# Substitutions at the interface of a minibinder and a DUF4258 protein

The starting design is a helical minibinder of 90 residues, seated against a DUF4258 domain-containing protein from Clostridia.

Target: MALSIEEIRKFVNERKIKWRAHMLQRMRERNITRENVIECILKGEIIEQYENDYPYPSCLISWVPKNGSPLHVVCAVGDGFLWLITAYFPSEDEWMIDFKTRRK

Starting design: QRERERERERERDFRGYSREEIREEEQRFLNWARAVAQDFLRSESGSAAGRSAASSILLAVRENPDDLELIFLLLQKLEREGGVKIPNFP

Here is the predicted structure of the unmutated complex.
């Protein structure tokens, strides 16, 4: 089923988070902090749902802060945890200026 | 062909992996972290703070292998306090 932002935020608040190894490496490569990711989840909105992802359904969360770079975070919910899959600063080459609509 | 390869890379970043792939990734991460810490300790040029961070990584890999964030934070601490550049996780 589609993921709920309220459920996702509940996992964050309960400290039930699992970070994928590639997520951690992407954060280092892209200079994305743990705090950037958490802010994106707590203040952002789900803009895409991937209900058929395996092993767990996943979603894309977008946050555009007033004084910072837009951030996208992909996460999944399963096995009693929130799984942090990847994060990136979205590009205008691939996203409209709202950073919520894919450019084609 | 390069455009397809880039799209597959974005899809991997974007999609979950099988449970087997997740476990293999975690084992590779643990092996990498252990090797980095061991190499630092063998260098004999490291600061006391760097050696402490490296020892903490080895302990965390042994005692808390499920906590990849802790191990990653310790690796960042080693990089800063040990004055070294940590290689990228493969």
């Amino acid at each position: 089923m589609a993921l709920s932002i309220e459920e996702i935020r509940k996992f964050v608040n309960e400290r039930k988070i699992k970070w994928r190894a590639h997520m951690l490496q992407r954060m280092r490569e892209r200079n994305i902090t743990r705090e950037n990711v958490i802010e994106c989840i707590l203040k952002g909105e789900i803009i895409e749902q991937y209900e058929n992802d395996y092993p767990y359904p996943s979603c894309l969360i977008s946050w555009v802060p007033k004084n910072g770079s837009p951030l996208h975070v992909v996460c999944a919910v399963g096995d009693g945890f929130l799984w942090l899959i990847t994060a990136y600063f979205p590009s205008e080459d691939e996203w409209m200026i709202d950073f919520k609509t894919r450019r084609k | 062909q390069r455009e397809r390869e880039r799209e597959r890379e974005r899809e991997r970043d974007f999609r979950g992996y099988s449970r087997e792939e997740i476990r293999e990734e975690e084992q590779r991460f643990l092996n990498w972290a252990r090797a980095v810490a061991q190499d630092f300790l063998r260098s004999e040029s490291g600061s006391a703070a760097g050696r402490s961070a490296a020892s903490s990584i080895l302990l965390a890999v042994r005692e808390n292998p499920d906590d990849l964030e802790l191990i990653f934070l310790l690796l960042q601490k080693l990089e800063r306090e040990g004055g070294v550049k940590i290689p990228n996780f493969p």

Every structure and outcome here is a computed view of the interface, not a laboratory measurement. Residues belong to the binder unless identified as the target's.

On helix 1, Asp13 forms salt bridges with target Arg26 and Arg30, and Phe14 rests on target Val74. The following loop and helix 2 cover target Arg20, Ala21, His22, Tyr54 and Pro55. Helix 4 meets target Trp19, Leu24, Arg28 and Arg34, and the tail lies across target Gln25. Each variant is built on the incumbent, the best design so far, and compared with it.

## Variant 1

Leucine goes in place of Glu25, and tyrosine in place of Phe72. The glutamate pairs with target Arg20 and hydrogen-bonds to target His22; the phenylalanine lies against target Leu24 and Arg28. Basically, the pair pushes predicted binding sharply downward.

No reliable pose emerges. Leucine cannot make the glutamate's polar bonds, a plausible cause, but the substitutions are not tested separately.

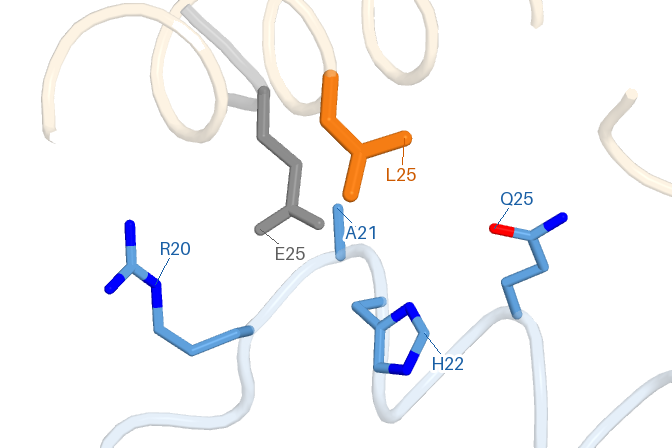
Leucine (orange) in place of Glu25 (gray), with target Arg20, Ala21, His22 and Gln25 in blue. Dashes in these pictures mark polar contacts in a single prediction; only those that persist from model to model count as bonds in the text.

## Variant 2

This variant has valine in place of Ile86, a tail residue whose backbone hydrogen-bonds to target Arg28. The consequence is that predicted binding holds, and the incumbent stays.

Valine keeps the bond and also leans on that arginine, while Arg19 gains a salt bridge to target Asp79. A backbone bond probably cares little which branched side chain accompanies it.

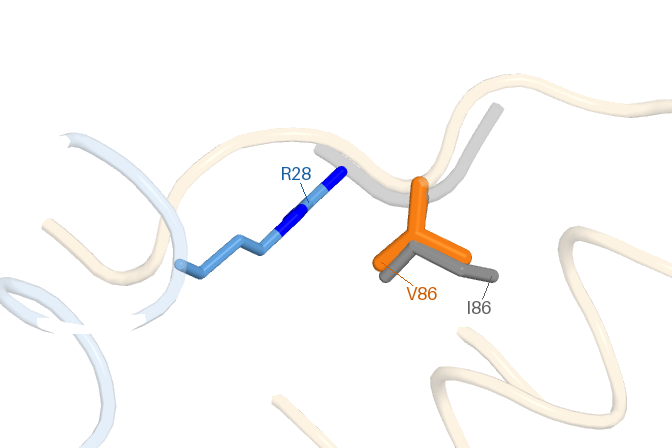
Valine in place of Ile86, beside target Arg28.

## Variant 3

Tyrosine stands in place of Phe89, which touches target Ala21, His22 and Gln25 and bonds to the last through its backbone. Carrying this substitution, the modelled complex appears less stable than the incumbent.

The pose shifts, and tyrosine retains only packing against target Gln25. Asn88 lets go of that glutamine, and Asp13 loses its bridge to target Arg26. The added hydroxyl may be hard to accommodate in the original seating.

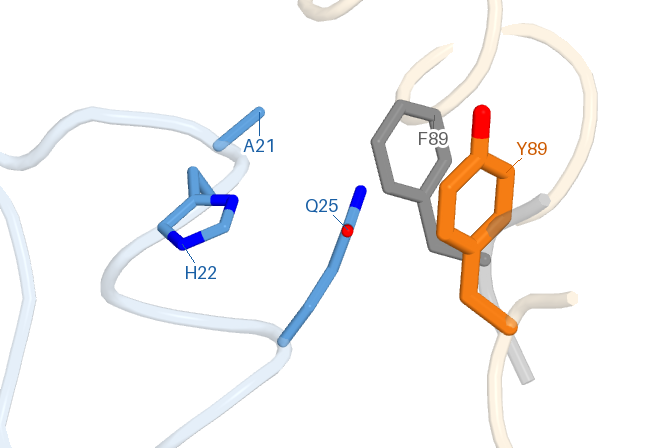
Tyrosine in place of Phe89, with target Ala21, His22 and Gln25.

## Variant 4

Next is alanine in place of Phe14, the helix 1 ring that rests on target Val74. Against the incumbent, the computed outcome is positive for binding, and Ala14 is carried forward.

The binder reseats itself. Alanine touches target His22, and its backbone hydrogen-bonds to target Arg20. Arg15 takes over target Val74, and Phe29 reaches target Leu24, although Glu25 loses contacts with target His22 and Asp13 its bridge to target Arg26. The bulky ring may have been obstructing a better overall fit.

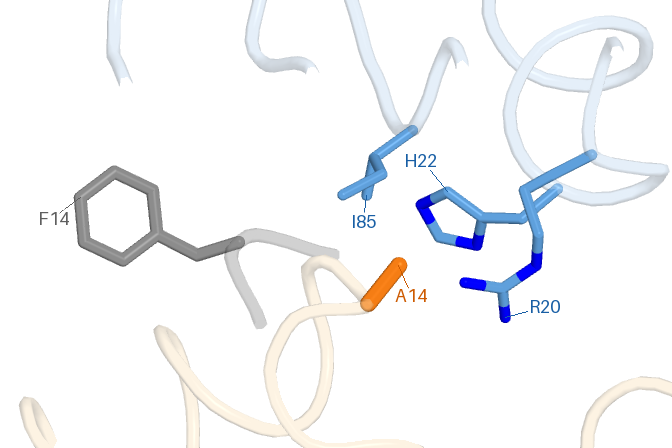
Alanine in place of Phe14, with the old binder laid onto the new pose near target Arg20, His22 and Ile85.

## Variant 5

In the loop after helix 1, proline goes in place of Gly16, which only grazes target Tyr54. Basically, proline pushes predicted binding downward.

It brushes target Arg20, Tyr54, Pro55 and Tyr56, while neighbouring Arg15 loses its bridge to target Asp53 and its packing against target Tyr50 and Val74. Proline's restricted backbone probably draws the arginine out of position.

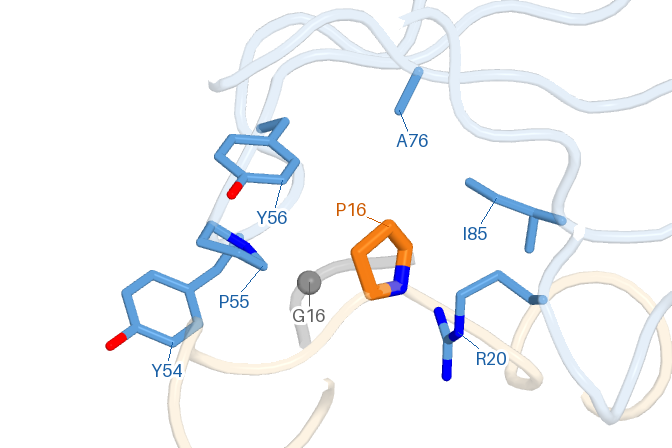
Proline in place of Gly16, with the old binder laid onto the new pose near target Arg20, Tyr54, Pro55 and Tyr56.

## Variant 6

Tyrosine in place of Arg15 comes with tryptophan in place of Arg19. Arg15 pairs with target Asp53 and lies along target Tyr50 and Val74; Arg19 pairs with target Asp79 and touches target Pro55. In consequence, predicted binding worsens greatly.

The binder cannot be placed with confidence. Trading both salt bridges for bulky neutral rings is a likely cause, though the share of each is unknown.

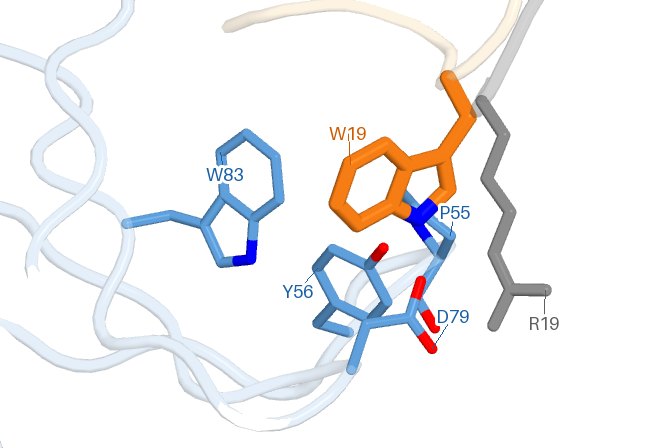
Tryptophan in place of Arg19, with the variant laid onto the earlier pose near target Pro55, Tyr56, Asp79 and Trp83.

## Variant 7

Histidine goes in place of Arg12, which has no lasting target contact, and tryptophan in place of Arg15, the partner of target Asp53. Carrying both, the modelled complex appears less stable than the incumbent.

His12 remains unengaged. Trp15 packs widely, including against target Arg20, Tyr54, Trp83 and Ile85, and bonds to the backbone of target Tyr56. But the salt bridge is gone, Glu25 loses its bonds to the target backbone, and Phe29 leaves target Leu24. The added packing apparently cannot repay those losses.

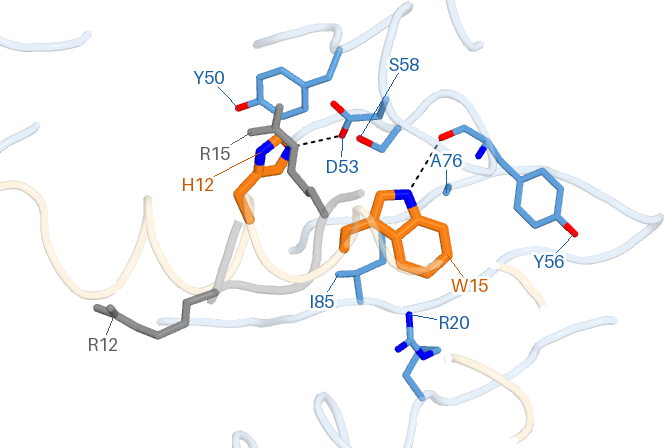
Tryptophan in place of Arg15 and histidine in place of Arg12, with target Arg20, Tyr50, Asp53, Tyr56 and Ile85.

## Variant 8

Here glutamate is in place of Tyr17, and glutamine in place of Ile22. Both old residues lie against target Arg20, and the isoleucine also meets target Pro55. Relative to the incumbent, the computed outcome is negative for binding.

Glu17 forms a salt bridge with target Arg20. Gln22 still touches that arginine but loses the proline, and Phe29 slips off target Leu24. This patch may value nonpolar cover above another charge pair.

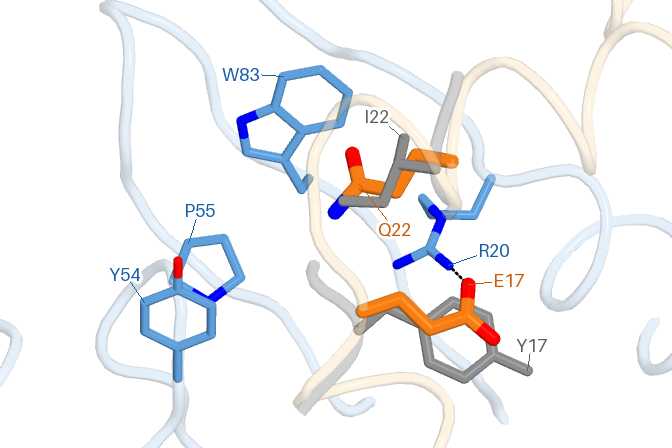
Glutamate in place of Tyr17 and glutamine in place of Ile22, with target Arg20, Tyr54, Pro55 and Trp83.

## Variant 9

Histidine goes in place of Gly16, which skims target Tyr54, and tyrosine in place of Phe72, which covers target Leu24 and Arg28. Basically, the pair pushes predicted binding upward, and both join the incumbent.

His16 hydrogen-bonds to target Asp53 and packs against it and target Tyr54, while Tyr72 keeps the old ring's partners. The new contacts suggest histidine's contribution, but neither substitution is isolated. Since Tyr72 is tolerated here, suspicion in variant 1 falls more on Leu25.

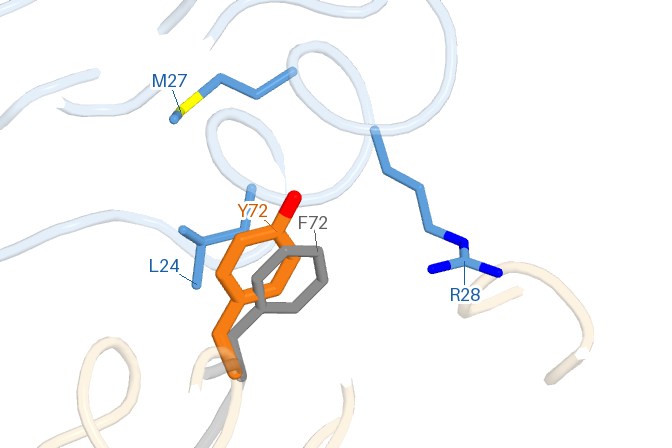
Tyrosine in place of Phe72, with target Leu24, Met27 and Arg28.

## Variant 10

On helix 2, valine stands in place of Phe29, which spans target Ala21 and Leu24. The predicted consequence is that binding worsens.

Valine hardly reaches target Ala21. Phe89 also loses that residue, and Glu69 and Leu73 stop packing against target Arg34. The short side chain probably leaves a gap that loosens the surrounding interface.

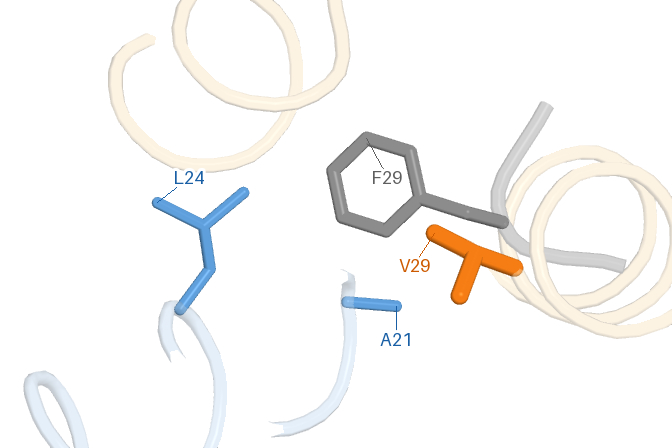
Valine in place of Phe29, opposite target Ala21 and Leu24.

## Variant 11

Leucine goes in place of Tyr17, which rests on target Arg20 and Pro55 and shares a backbone hydrogen bond with target Tyr54. Carrying leucine, the modelled complex appears more stable, and this variant becomes the incumbent.

Leu17 touches those residues only lightly, so its own contacts do not explain the gain. Nearby, the His16 backbone bonds to target Tyr54, and Arg19 and Ile22 settle onto target Pro55, though Glu25 loses a bond to target Ala21. A smaller side chain may let its neighbours fit better.

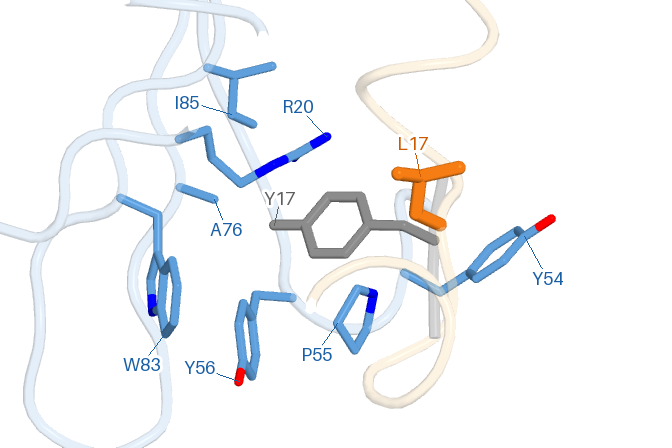
Leucine in place of Tyr17, with target Arg20, Tyr54, Pro55 and Tyr56.

## Variant 12

The tail takes aspartate in place of Asn88 and leucine in place of Phe89. In the incumbent, Asn88 hydrogen-bonds to target Arg28, and Phe89 contacts target Ala21 and Gln25. The computed outcome is flat for binding, and neither is kept.

Asp88 merely grazes target Arg28, and Leu89 keeps only packing against target Gln25. Glu25 regains contacts with target Ala21 and His22, perhaps compensating. An aromatic ring at position 89 seems dispensable in this setting.

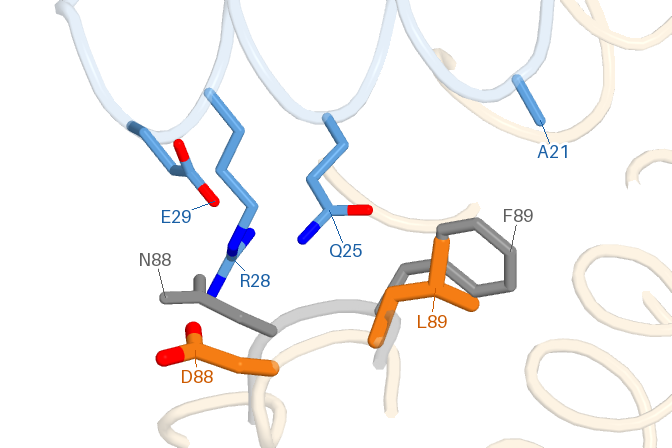
Leucine in place of Phe89 and aspartate in place of Asn88, with target Ala21, Gln25, Arg28 and Glu29.

## Variant 13

On helix 4, tryptophan goes in place of Glu69, which hydrogen-bonds to target Trp19 and pairs with target Arg34. Basically, this moves predicted binding neither way, so Glu69 stays.

The indole lies against target Trp19, Leu24, Met27 and Arg34, while Leu73 loses that arginine. Broader packing plausibly offsets the missing polar bonds.

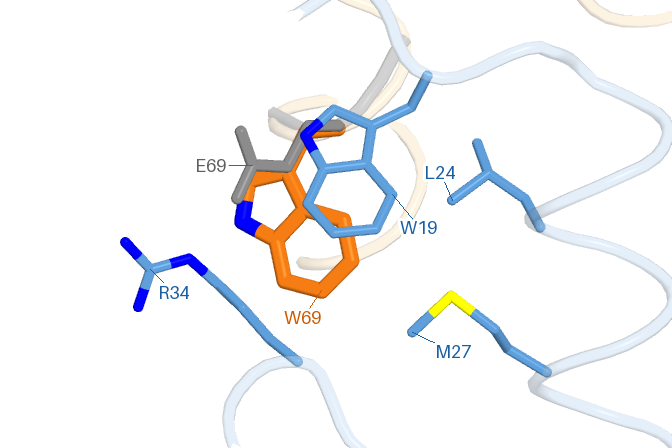
Tryptophan in place of Glu69, with target Trp19, Leu24, Met27 and Arg34.

## Variant 14

Leucine stands in place of Ile22, which touches target Arg20 and Pro55. As for the consequences, predicted binding holds, and Ile22 is retained.

Leucine keeps both partners. The backbone bond to target Tyr54 passes from His16 to Leu17, and Asn88 loses its bond to target Arg28. Either isomer seems to supply enough nonpolar surface.

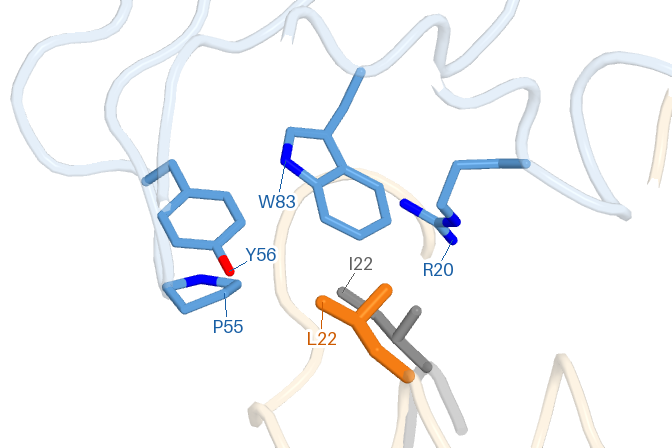
Leucine in place of Ile22, with target Arg20, Pro55, Tyr56 and Trp83.

## Variant 15

Now valine goes in place of Glu69, the polar partner of target Trp19 and Arg34. Carrying valine, the modelled complex appears less stable than the incumbent.

It still touches both residues, but makes neither the hydrogen bond nor the salt bridge. Unlike tryptophan, it is probably too small to make up the difference through packing.

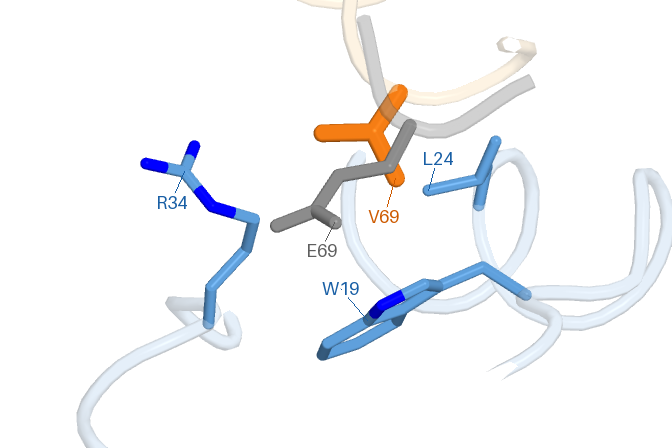
Valine in place of Glu69, with target Trp19, Leu24 and Arg34.

## Variant 16

The loop takes phenylalanine in place of Ser18, which just brushes target Tyr54. Against the incumbent, the computed outcome is strongly negative for binding.

The ring settles on that tyrosine, and Leu17 and Arg4 gain contacts. However, His16 loses its hold on target Asp53, and Glu11 its hydrogen bond to target His22. Making room for the ring may pull more valuable polar contacts apart.

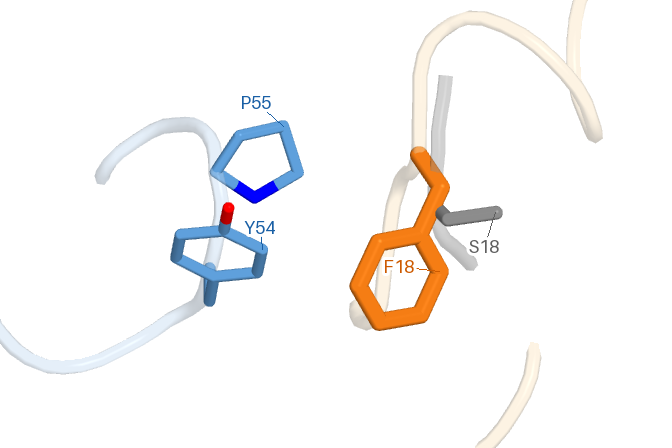
Phenylalanine in place of Ser18, beside target Tyr54 and Pro55.

## Variant 17

Tyrosine goes in place of Phe29, the ring over target Ala21 and Leu24. Basically, tyrosine pushes predicted binding upward, and it is carried forward.

Tyr29 keeps the same partners. Tyr72 moves from target Arg28 to target Arg34, and Asn88 loses its bond to target Arg28. Retaining the ring presumably preserves the reach that valine lacks, but no hydrogen bond from the hydroxyl to the target appears, and the contacts leave the gain unexplained.

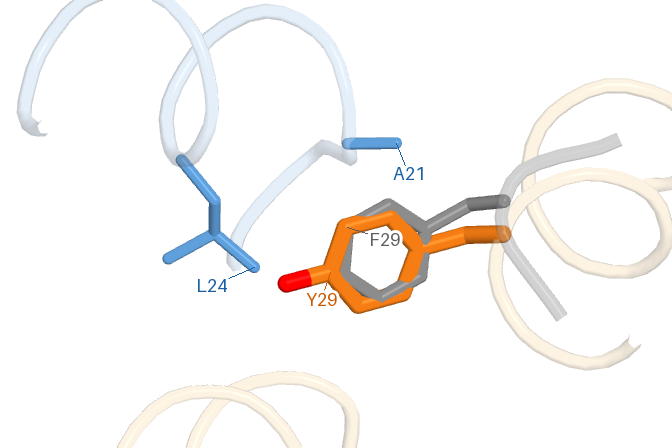
Tyrosine in place of Phe29, opposite target Ala21 and Leu24.

## Variant 18

Leucine stands in place of His16, which hydrogen-bonds to target Asp53 and, through its backbone, to target Tyr54. The consequence is that predicted binding worsens.

Leucine makes only glancing contact with either. Arg15 stops packing against target Asp53, and Arg19 trades target Pro55 for a hydrogen bond to target Tyr56. This single substitution supports a role for histidine in variant 9, probably because it can bond to the carboxylate.

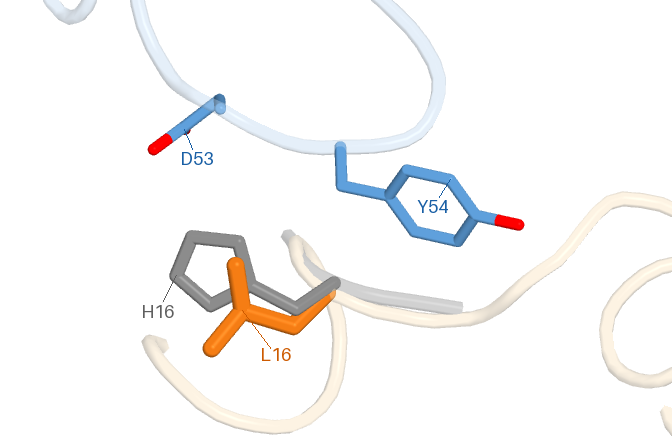
Leucine in place of His16, beside target Asp53 and Tyr54.

## The best design and what the target wants

Variant 17 is the best overall, predicted to bind far better than the start. It carries Ala14, His16, Leu17, Tyr29 and Tyr72.

Final design: QRERERERERERDARHLSREEIREEEQRYLNWARAVAQDFLRSESGSAAGRSAASSILLAVRENPDDLELIYLLLQKLEREGGVKIPNFP

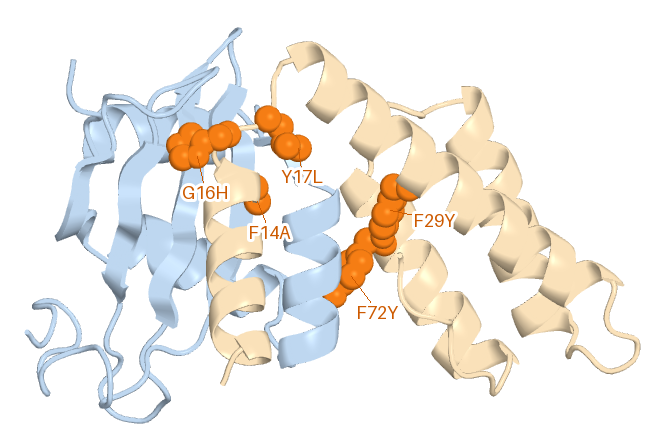
The whole final complex, with the target pale blue, the binder pale orange and side chains that differ from the start as orange spheres.

Around the end of helix 1, the predictions favor a small residue at 14, arginine at 15 and histidine at 16 facing target Asp53, leucine over tyrosine at 17, and a small serine at 18. On helix 2, they favor isoleucine or leucine at 22 and an aromatic ring at 29, preferably tyrosine, over target Ala21 and Leu24. They also favor keeping Arg19 paired with target Asp79 and Glu25 with target Arg20, although the evidence for these, as for Arg15, comes from double substitutions.

On helix 4, position 69 suits either glutamate's polar bonds or tryptophan's broad surface against target Trp19 and Arg34, and a ring at 72 covers target Leu24. Glu7 and Glu11 pair with target Arg26 and Arg30 in the final model but remain untested. The tail tolerates valine at 86, and aspartate at 88 together with leucine at 89.

The predictions argue against proline or leucine at 16, a bulky ring at 18, valine at 29 or 69, tyrosine at 89, and polar replacements at 17 and 22 together. Above all, they disfavor extra packing that costs the binder its polar contacts with target Asp53.